Mutating a minibinder against RNA 2',3'-cyclic phosphodiesterase

The target is RNA 2',3'-cyclic phosphodiesterase from Thermoproteota.

Target sequence: MVGRLARLRDSIAHTGVPMKTVEDENFHITLRFIGEVSEPVAAEIGERLASIRFERFRIELRGLGAFPRPDRPRVVWVGVGGGAGELRRIRDEVERILTSMGFSPEKQEFHPHVTLARIKGARNLPALVKLLREMGDVEVGSVEVSSIRLKQSILTRQGPIYKTLYEVKAASSGRV

Starting binder: QEEPMDDEDQARDYHRRYGPLPVRMTDEQLAAFIAEAAAGKSEAEKRAIFAEIKEAQDRGEPSKYYLIQINLGPR

Here is the predicted structure of the unmutated complex.
């Protein structure tokens, strides 16, 4: 799966549009942006995440898209087709935990995606826009979801650096 | 190399790979980070997050943020 994502990302980079691509080890789906909290609050979030139970499931990665829109891309991504319902159930459990701790619920509809690149400039942008239109239904493949993680991101000029603070494994990995 | 990395270890590893620690993102880098990381937030919320990070950077404060993710990378 990572190899297929990497080939698609590299095709996007080949358009010549200035961009920062996502490295192979950093491909991910974000379930919830929390923002800045104290380390004790982050630790409490991690402890409460342990109550989330889910079984291993597969998701289908498909559809090339962009934020805010394919005709004005700033972030280029692959969407989720099959398995998105299971992702939403897990995200809803995460939301319940966070709202019970006083965090405001997310306002936007959950749109699961895998980021491939962040756009840095407008050179050759029409070529990227054309590619996004042509590959709106591209099928990349399926991947198994077996864990979720609480991450700390340290923001640098080279992009975010992620550190895993806590991991919740799927029950089908030998748990209930 | 198997040990969990703490803040000191992360800074040492970063310096080794990238040279002296950069202290600030450009406005374009920050906007792209927020568009990706906070995609579930409204535009008004994203602007507030942008302003919050810029204020912290102006005070010389570290910008640490937390997310819940599924990782797809090699592991």
């Amino acid at each position: 799966m990572v190899g297929r994502l990497a080939r698609l990302r590299d095709s996007i980079a080949h358009t010549g549009v200035p961009m920062k691509t996502v490295e192979d080890e950093n491909f991910h789906i974000t379930l919830r942006f929390i923002g800045e909290v104290s380390e004790p609050v982050a630790a409490e979030i991690g402890e409460r995440l342990a109550s989330i139970r889910f079984e291993r499931f597969r998701i289908e990665l498909r559809g090339l898209g962009a934020f805010p829109r394919p005709d004005r891309p700033r972030v280029v991504w692959v969407g989720v087709g099959g398995g998105a319902g299971e992702l939403r159930r897990i995200r809803d459990e995460v939301e319940r935990i966070l709202t019970s701790m006083g965090f405001s619920p997310e306002k936007q509809e959950f749109h699961p995606h895998v980021t491939l690149a962040r756009i840095k400039g407008a050179r050759n942008l029409p070529a990227l826009v054309k590619l996004l239109r042509e590959m709106g239904d591209v099928e990349v493949g399926s991947v198994e979801v077996s864990s979720i993680r609480l991450k700390q991101s340290i923001l640098t000029r080279q992009g975010p650096i992620y550190k895993t603070l806590y991991e919740v494994k799927a029950a089908s990995s030998g748990r209930v | 190399q198997e040990e969990p990395m703490d803040d000191e270890d992360q800074a040492r590893d970063y310096h080794r790979r990238y040279g002296p620690l950069p202290v600030r993102m450009t406005d374009e880098q920050l906007a792209a980070f927020i568009a990706e990381a906070a995609a579930g937030k409204s535009e008004a919320e994203k602007r507030a997050i942008f302003a919050e990070i810029k204020e912290a950077q102006d005070r010389g404060e570290p910008s640490k943020y937390y997310l819940i993710q599924i990782n797809l990378g090699p592991r």

Every structure and effect here comes from comparing computed predictions of the complex, and none is measured.

Round 1 applies Y65K and Q69F to the starting binder, our first reference. Binder Tyr65 touches target Phe33, Gly35, Glu36 and Leu155, while binder Gln69 hydrogen-bonds to target His28. The pair: no change in predicted binding. The pose shifts, Lys65 loses target Leu155, and Phe69 gives up the His28 bond but reaches target Tyr162. Gains and losses may cancel, and the reference stays.

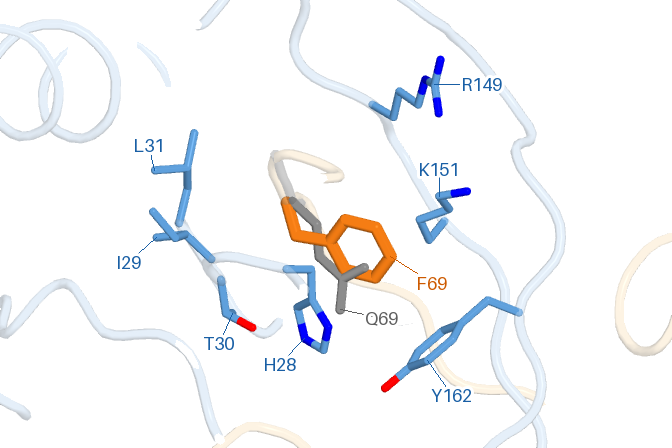
Q69F, with the old side chain gray, the new one orange, and target residues including His28, Lys151 and Tyr162 blue. Each close-up shows one of several predicted models, with close polar atoms joined by dashes; some don't hold up in repeat predictions, and the text doesn't count them.

Round 2 tries A35V in helix 2, where the alanine grazes target Phe67 and Val75. Assessed for binding, the variant is predicted to hold as strongly as the reference. Valine meets both residues more fully, apparently to little benefit, and is not kept.

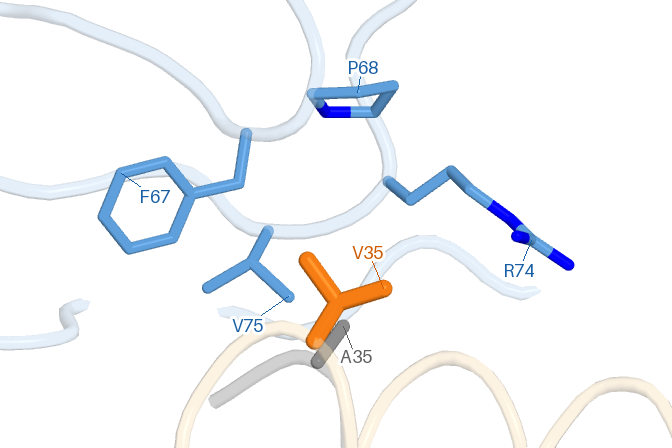
A35V beside target Phe67, Pro68, Arg74 and Val75.

Round 3 makes K64Y in the binder's strand, where the lysine only brushes target Glu36, Glu39 and Gln152 through Ile154. Introduced into the reference, K64Y produces a predicted gain in binding. The ring lies against target Ile154, a hydrophobic partner that probably suits it better than it suits lysine. The pose also shifts, bringing the binder's N-terminal residues onto target Phe67, Val75 and Gln108, though those contacts also appear in round 1 without a gain. K64Y joins the reference.

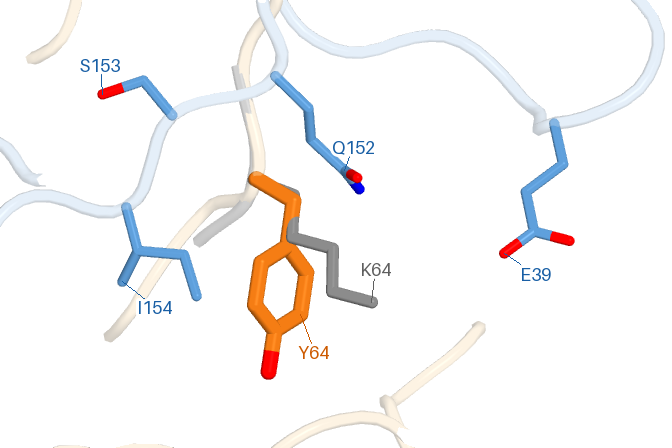
K64Y beside target Glu39, Gln152, Ser153 and Ile154.

Round 4 combines M25L and E52V. In the shifted pose, the binder's loop residue Met25 touches target Ile154, and its helix 3 residue Glu52 meets target Thr156 and hydrogen-bonds to the Arg157 backbone. In this model, the pair appears to leave the binder worse at binding. Leu25 hardly reaches Ile154, and Val52 touches target Thr156 and Gln158 but cannot replace the hydrogen bond. Either loss could be responsible, and both mutations are dropped.

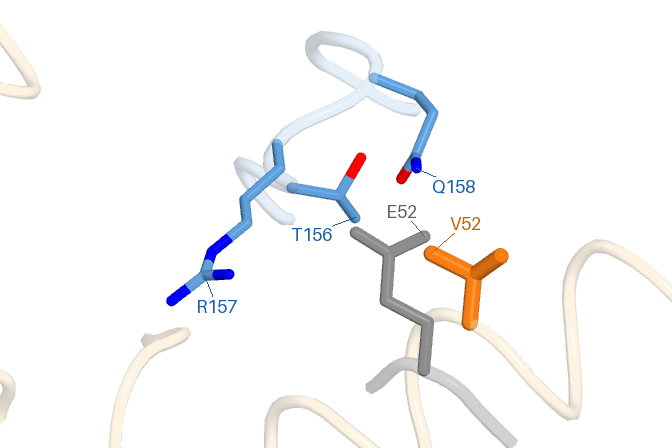
E52V beside target Thr156, Arg157 and Gln158.

Round 5 tests A37L in helix 2, where the alanine rests against target Ile161 and Tyr162. The prediction for A37L: a far worse binder. Leucine keeps both contacts and adds target Lys163, so its contacts alone do not explain the drop. The extra bulk may keep the helix from seating properly. Alanine stays.

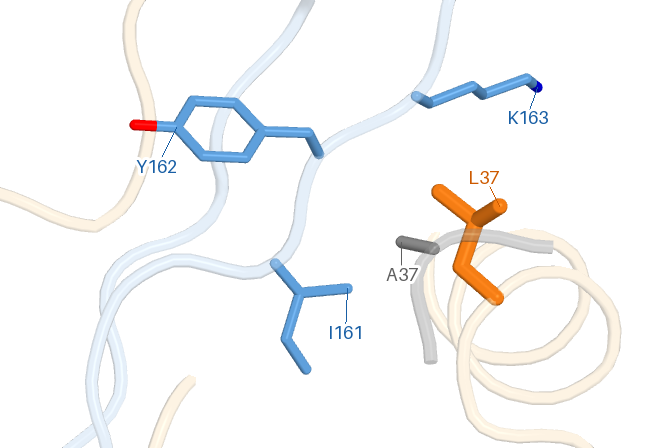
A37L beside target Ile161, Tyr162 and Lys163.

Round 6 pairs F33M with E52P. Binder Phe33, in helix 2, spans target Gln152, Ser153, Ile154, Ile161 and Lys163, while binder Glu52 holds target Thr156 and Arg157. The variant is computed to bind far less strongly than the reference. Methionine retains only Gln152 and Ile154, and proline loses the hydrogen bond and may distort helix 3. Their shares of the damage cannot be separated, and neither is kept.

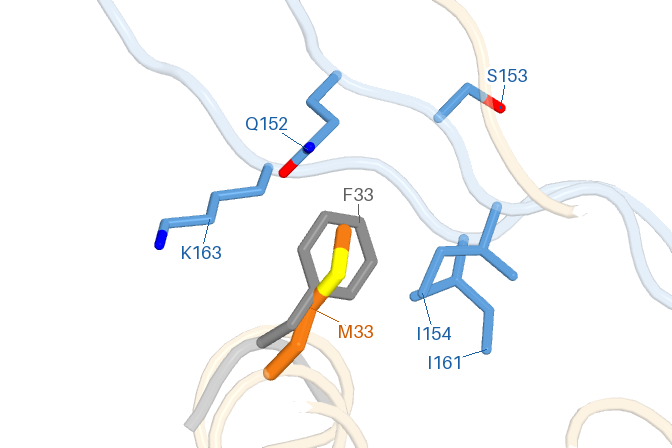
F33M beside target Gln152, Ile154, Ile161 and Lys163.

Round 7 brings P4I, P62L and Y66F. Binder Pro4 touches target Phe67, and binder Pro62 has no lasting contact. The strand's Tyr66 sits among target Ile34, Val37, Ala42 and Leu165, hydrogen-bonding to Gln152. Introduced together, they produce a gain in modelled binding. Ile4 adds target His111, Leu62 skims target Ile154, and Phe66 keeps its packing and backbone bonds but loses the Gln152 bond. Binder Ser63 also gains a backbone bond to target Leu155. That extra pairing, or a less polar ring in a mostly hydrophobic pocket, could explain the result. All three carry forward.

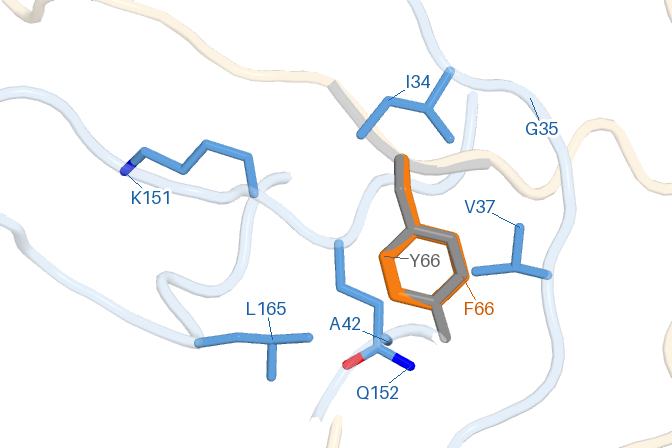
Y66F among target Ile34, Val37, Ala42, Gln152 and Leu165.

Round 8 tries Y14A with F66I. Binder Tyr14, in helix 1, covers target Phe33, Gly35 and Glu36 and bonds to the Glu36 backbone, while binder Phe66 fills the pocket just described. In this model, the mutations appear to weaken binding. Ala14 falls out of contact, and Ile66 keeps its backbone bonds but trades target Ala42 and Leu165 for Leu150. Removing either ring could plausibly cost packing, and the reference keeps both.

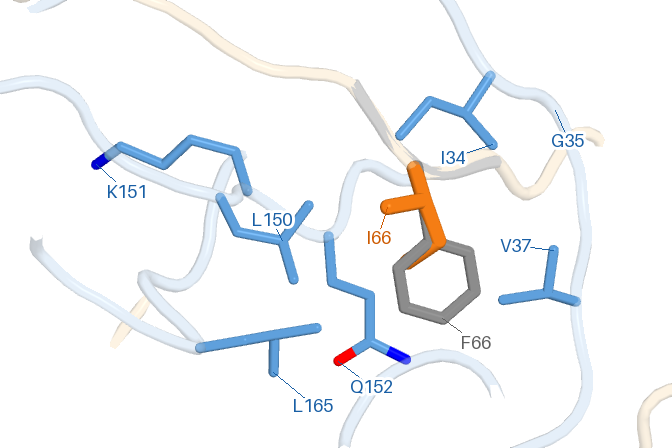
F66I among target Ile34, Val37, Leu150, Gln152 and Leu165.

Round 9 makes A39P at a binder loop position with no stable hold on the target. For A39P: no change in expected binding. Proline makes no lasting contact either, which probably explains the tolerance. It is not adopted.

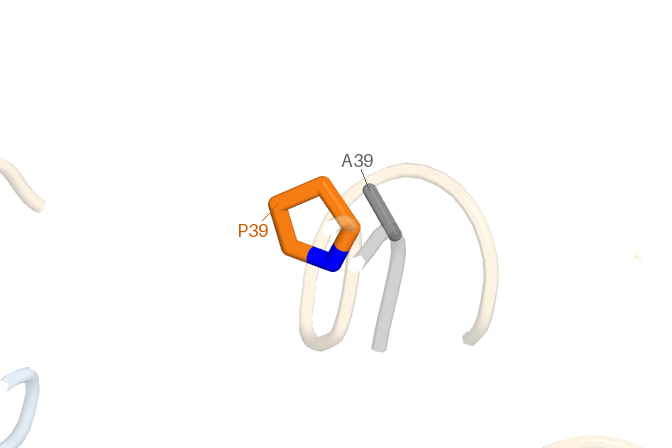
A39P, with no target residue near enough to draw.

Round 10 tests F33Y on the binder ring that stretches from target Gln152 and Ile154 across to Ile161 and Lys163. This variant is predicted to bind about as strongly as the reference. Tyrosine keeps most of the packing and bonds to the backbone of target Gln152, Ile154 and Ile161. Those bonds may only repay the cost of taking a hydroxyl out of water. Phenylalanine remains.

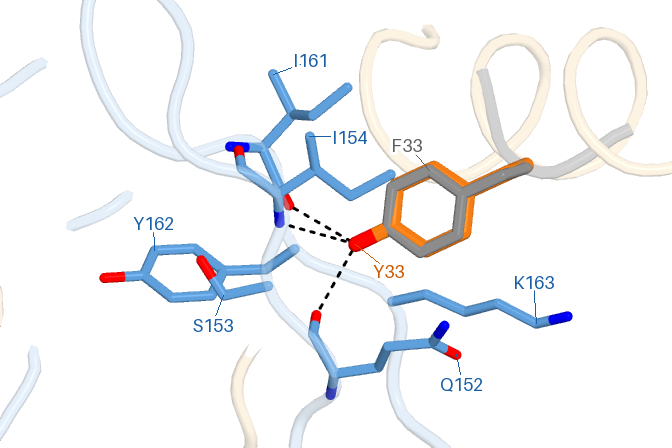
F33Y beside target Gln152, Ile154, Ile161 and Lys163.

Round 11 is the reversion I4P, where the isoleucine touches target Phe67 and His111. Put into the reference, it produces no net change in computed binding. Proline keeps Phe67 and loses His111, which suggests that the round 7 gain owes more to P62L, Y66F or both. The reference retains Ile4.

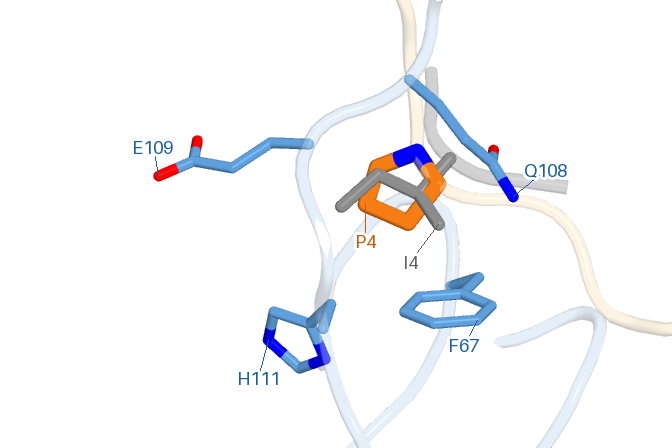
I4P beside target Phe67, Gln108, Glu109 and His111.

Round 12 combines E8K and L21H. Binder Glu8, in helix 1, forms salt bridges with target Lys20 and Arg118, and the binder's loop residue Leu21 grazes target Glu36. In this model, the pair appears to leave binding no better or worse. Lys8 now faces like charges at target Arg118 and Lys120, while His21 contacts target Glu36 and bonds to it through its own backbone. That gain may offset the repulsion, or the salt bridges may matter little. Neither mutation is kept.

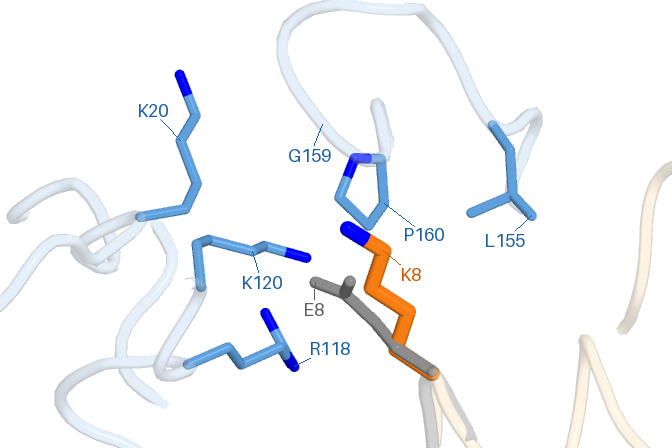
E8K near target Lys20, Arg118, Lys120 and Pro160.

Round 13 tries H15F and L21Q. Binder His15, in helix 1, has no consistent contact, and binder Leu21 just reaches target Glu36. Together: a better binder, by prediction. Phe15 only brushes that glutamate, whereas Gln21 settles against it and forms a backbone hydrogen bond. Binder Asp7 also gains a bond to target Tyr162. A polar residue at position 21 may suit this acidic spot, but histidine makes the same contacts in the neutral round 12, so credit stays uncertain. Both mutations enter the reference.

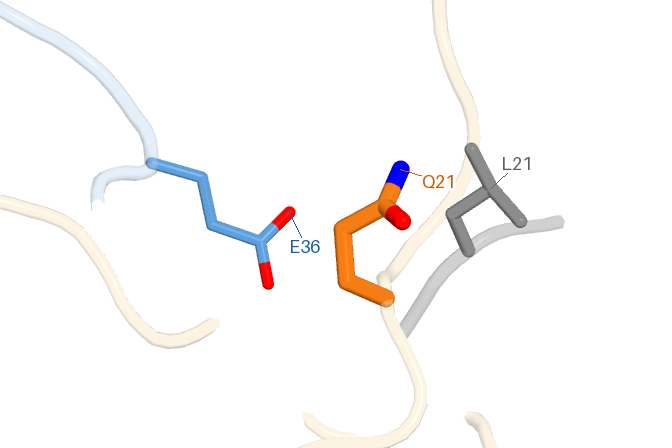
L21Q beside target Glu36.

Round 14 makes S63E and Y64F. Binder Ser63 pairs with the backbone of target Leu155, and binder Tyr64 lies on target Gln152 and Ile154, hydrogen-bonding to the former. The variant is expected to bind more strongly than the reference. Glu63 keeps the backbone bond and adds packing against Leu155, while Phe64 keeps both neighbors without the hydrogen bond. The hydroxyl thus seems dispensable, although either mutation could supply the gain. Both carry forward.

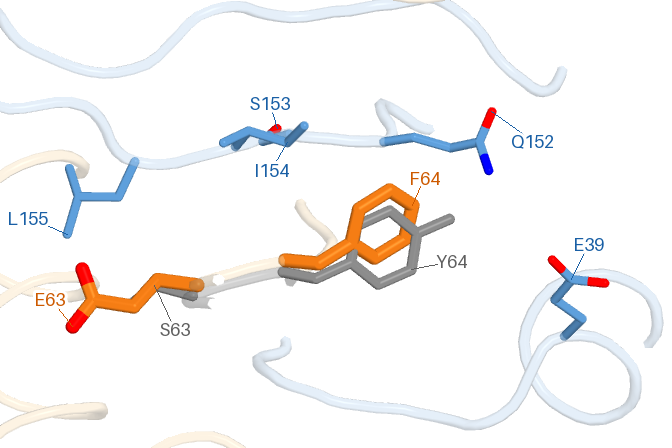
Y64F and S63E beside target Gln152, Ser153, Ile154 and Leu155.

Round 15 combines D7P, F15N and F64E. Binder Asp7 hydrogen-bonds to target His28 and Tyr162, Phe15 now rests on target Glu36, and Phe64 covers target Gln152 and Ile154. Introduced into the reference, the three produce a predicted loss in binding. Pro7 forfeits both bonds and moves to target Phe67 and Gln108. Asn15 touches target Phe33 and Gly35 and bonds to the Glu36 backbone. Glu64 bonds to target Gln152 but brings a negative charge near target Glu36. Lost bonds and repulsion are both plausible causes, and all three mutations are discarded.

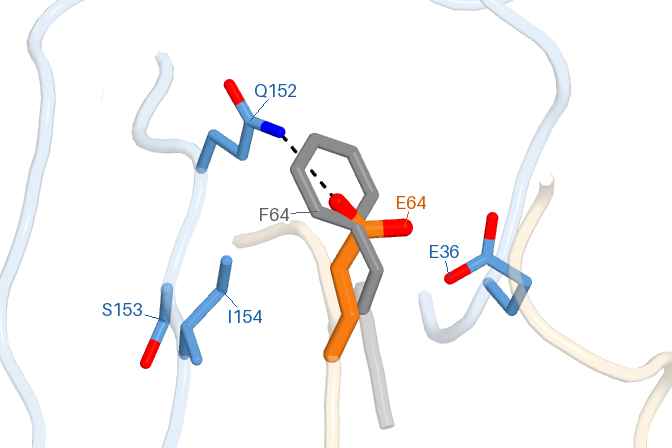
F64E beside target Glu36, Gln152, Ser153 and Ile154.

The best design overall is the round 14 reference, carrying P4I, H15F, L21Q, P62L, S63E, K64F and Y66F. It is predicted to bind far better than the start, with a confidently modelled interface.

Final binder: QEEIMDDEDQARDYFRRYGPQPVRMTDEQLAAFIAEAAAGKSEAEKRAIFAEIKEAQDRGELEFYFLIQINLGPR

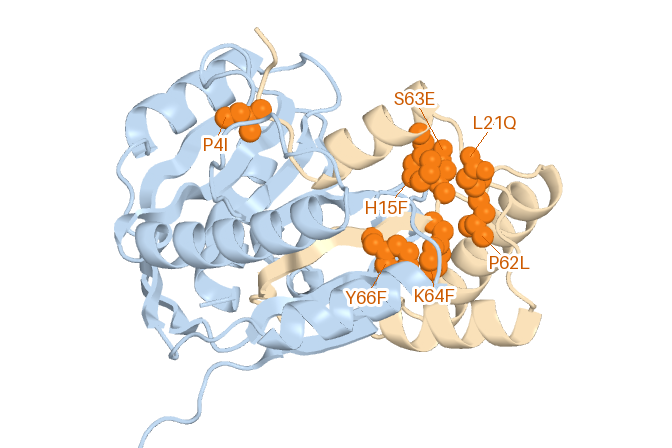
The final complex, with the target pale blue, the binder pale orange and side chains that differ from the start as orange spheres.

For this target, the predictions favor an extended binder segment, roughly residues 63 to 73, that pairs its backbone with target stretches 27 to 35 and 149 to 155. Aromatic rings suit binder positions 64 and 66, apparently with no need for a hydroxyl. Binder Ile68, Ile70 and Leu72 meet hydrophobic target residues, though no mutation tests them.

Around that strand, the favored binder has an aromatic ring at 33 and a small side chain at 37. It also keeps Asp7, Tyr14 and Glu52 for their hydrogen bonds and has Gln21 against target Glu36, although the evidence for those comes only from combined mutations. Binder positions 4, 35 and 39 tolerate the substitutions tried. The predictions argue most directly against leucine's bulk at 37 and, less separably, against stripping interface rings, placing proline at 7 or 52, or putting an acid at 64.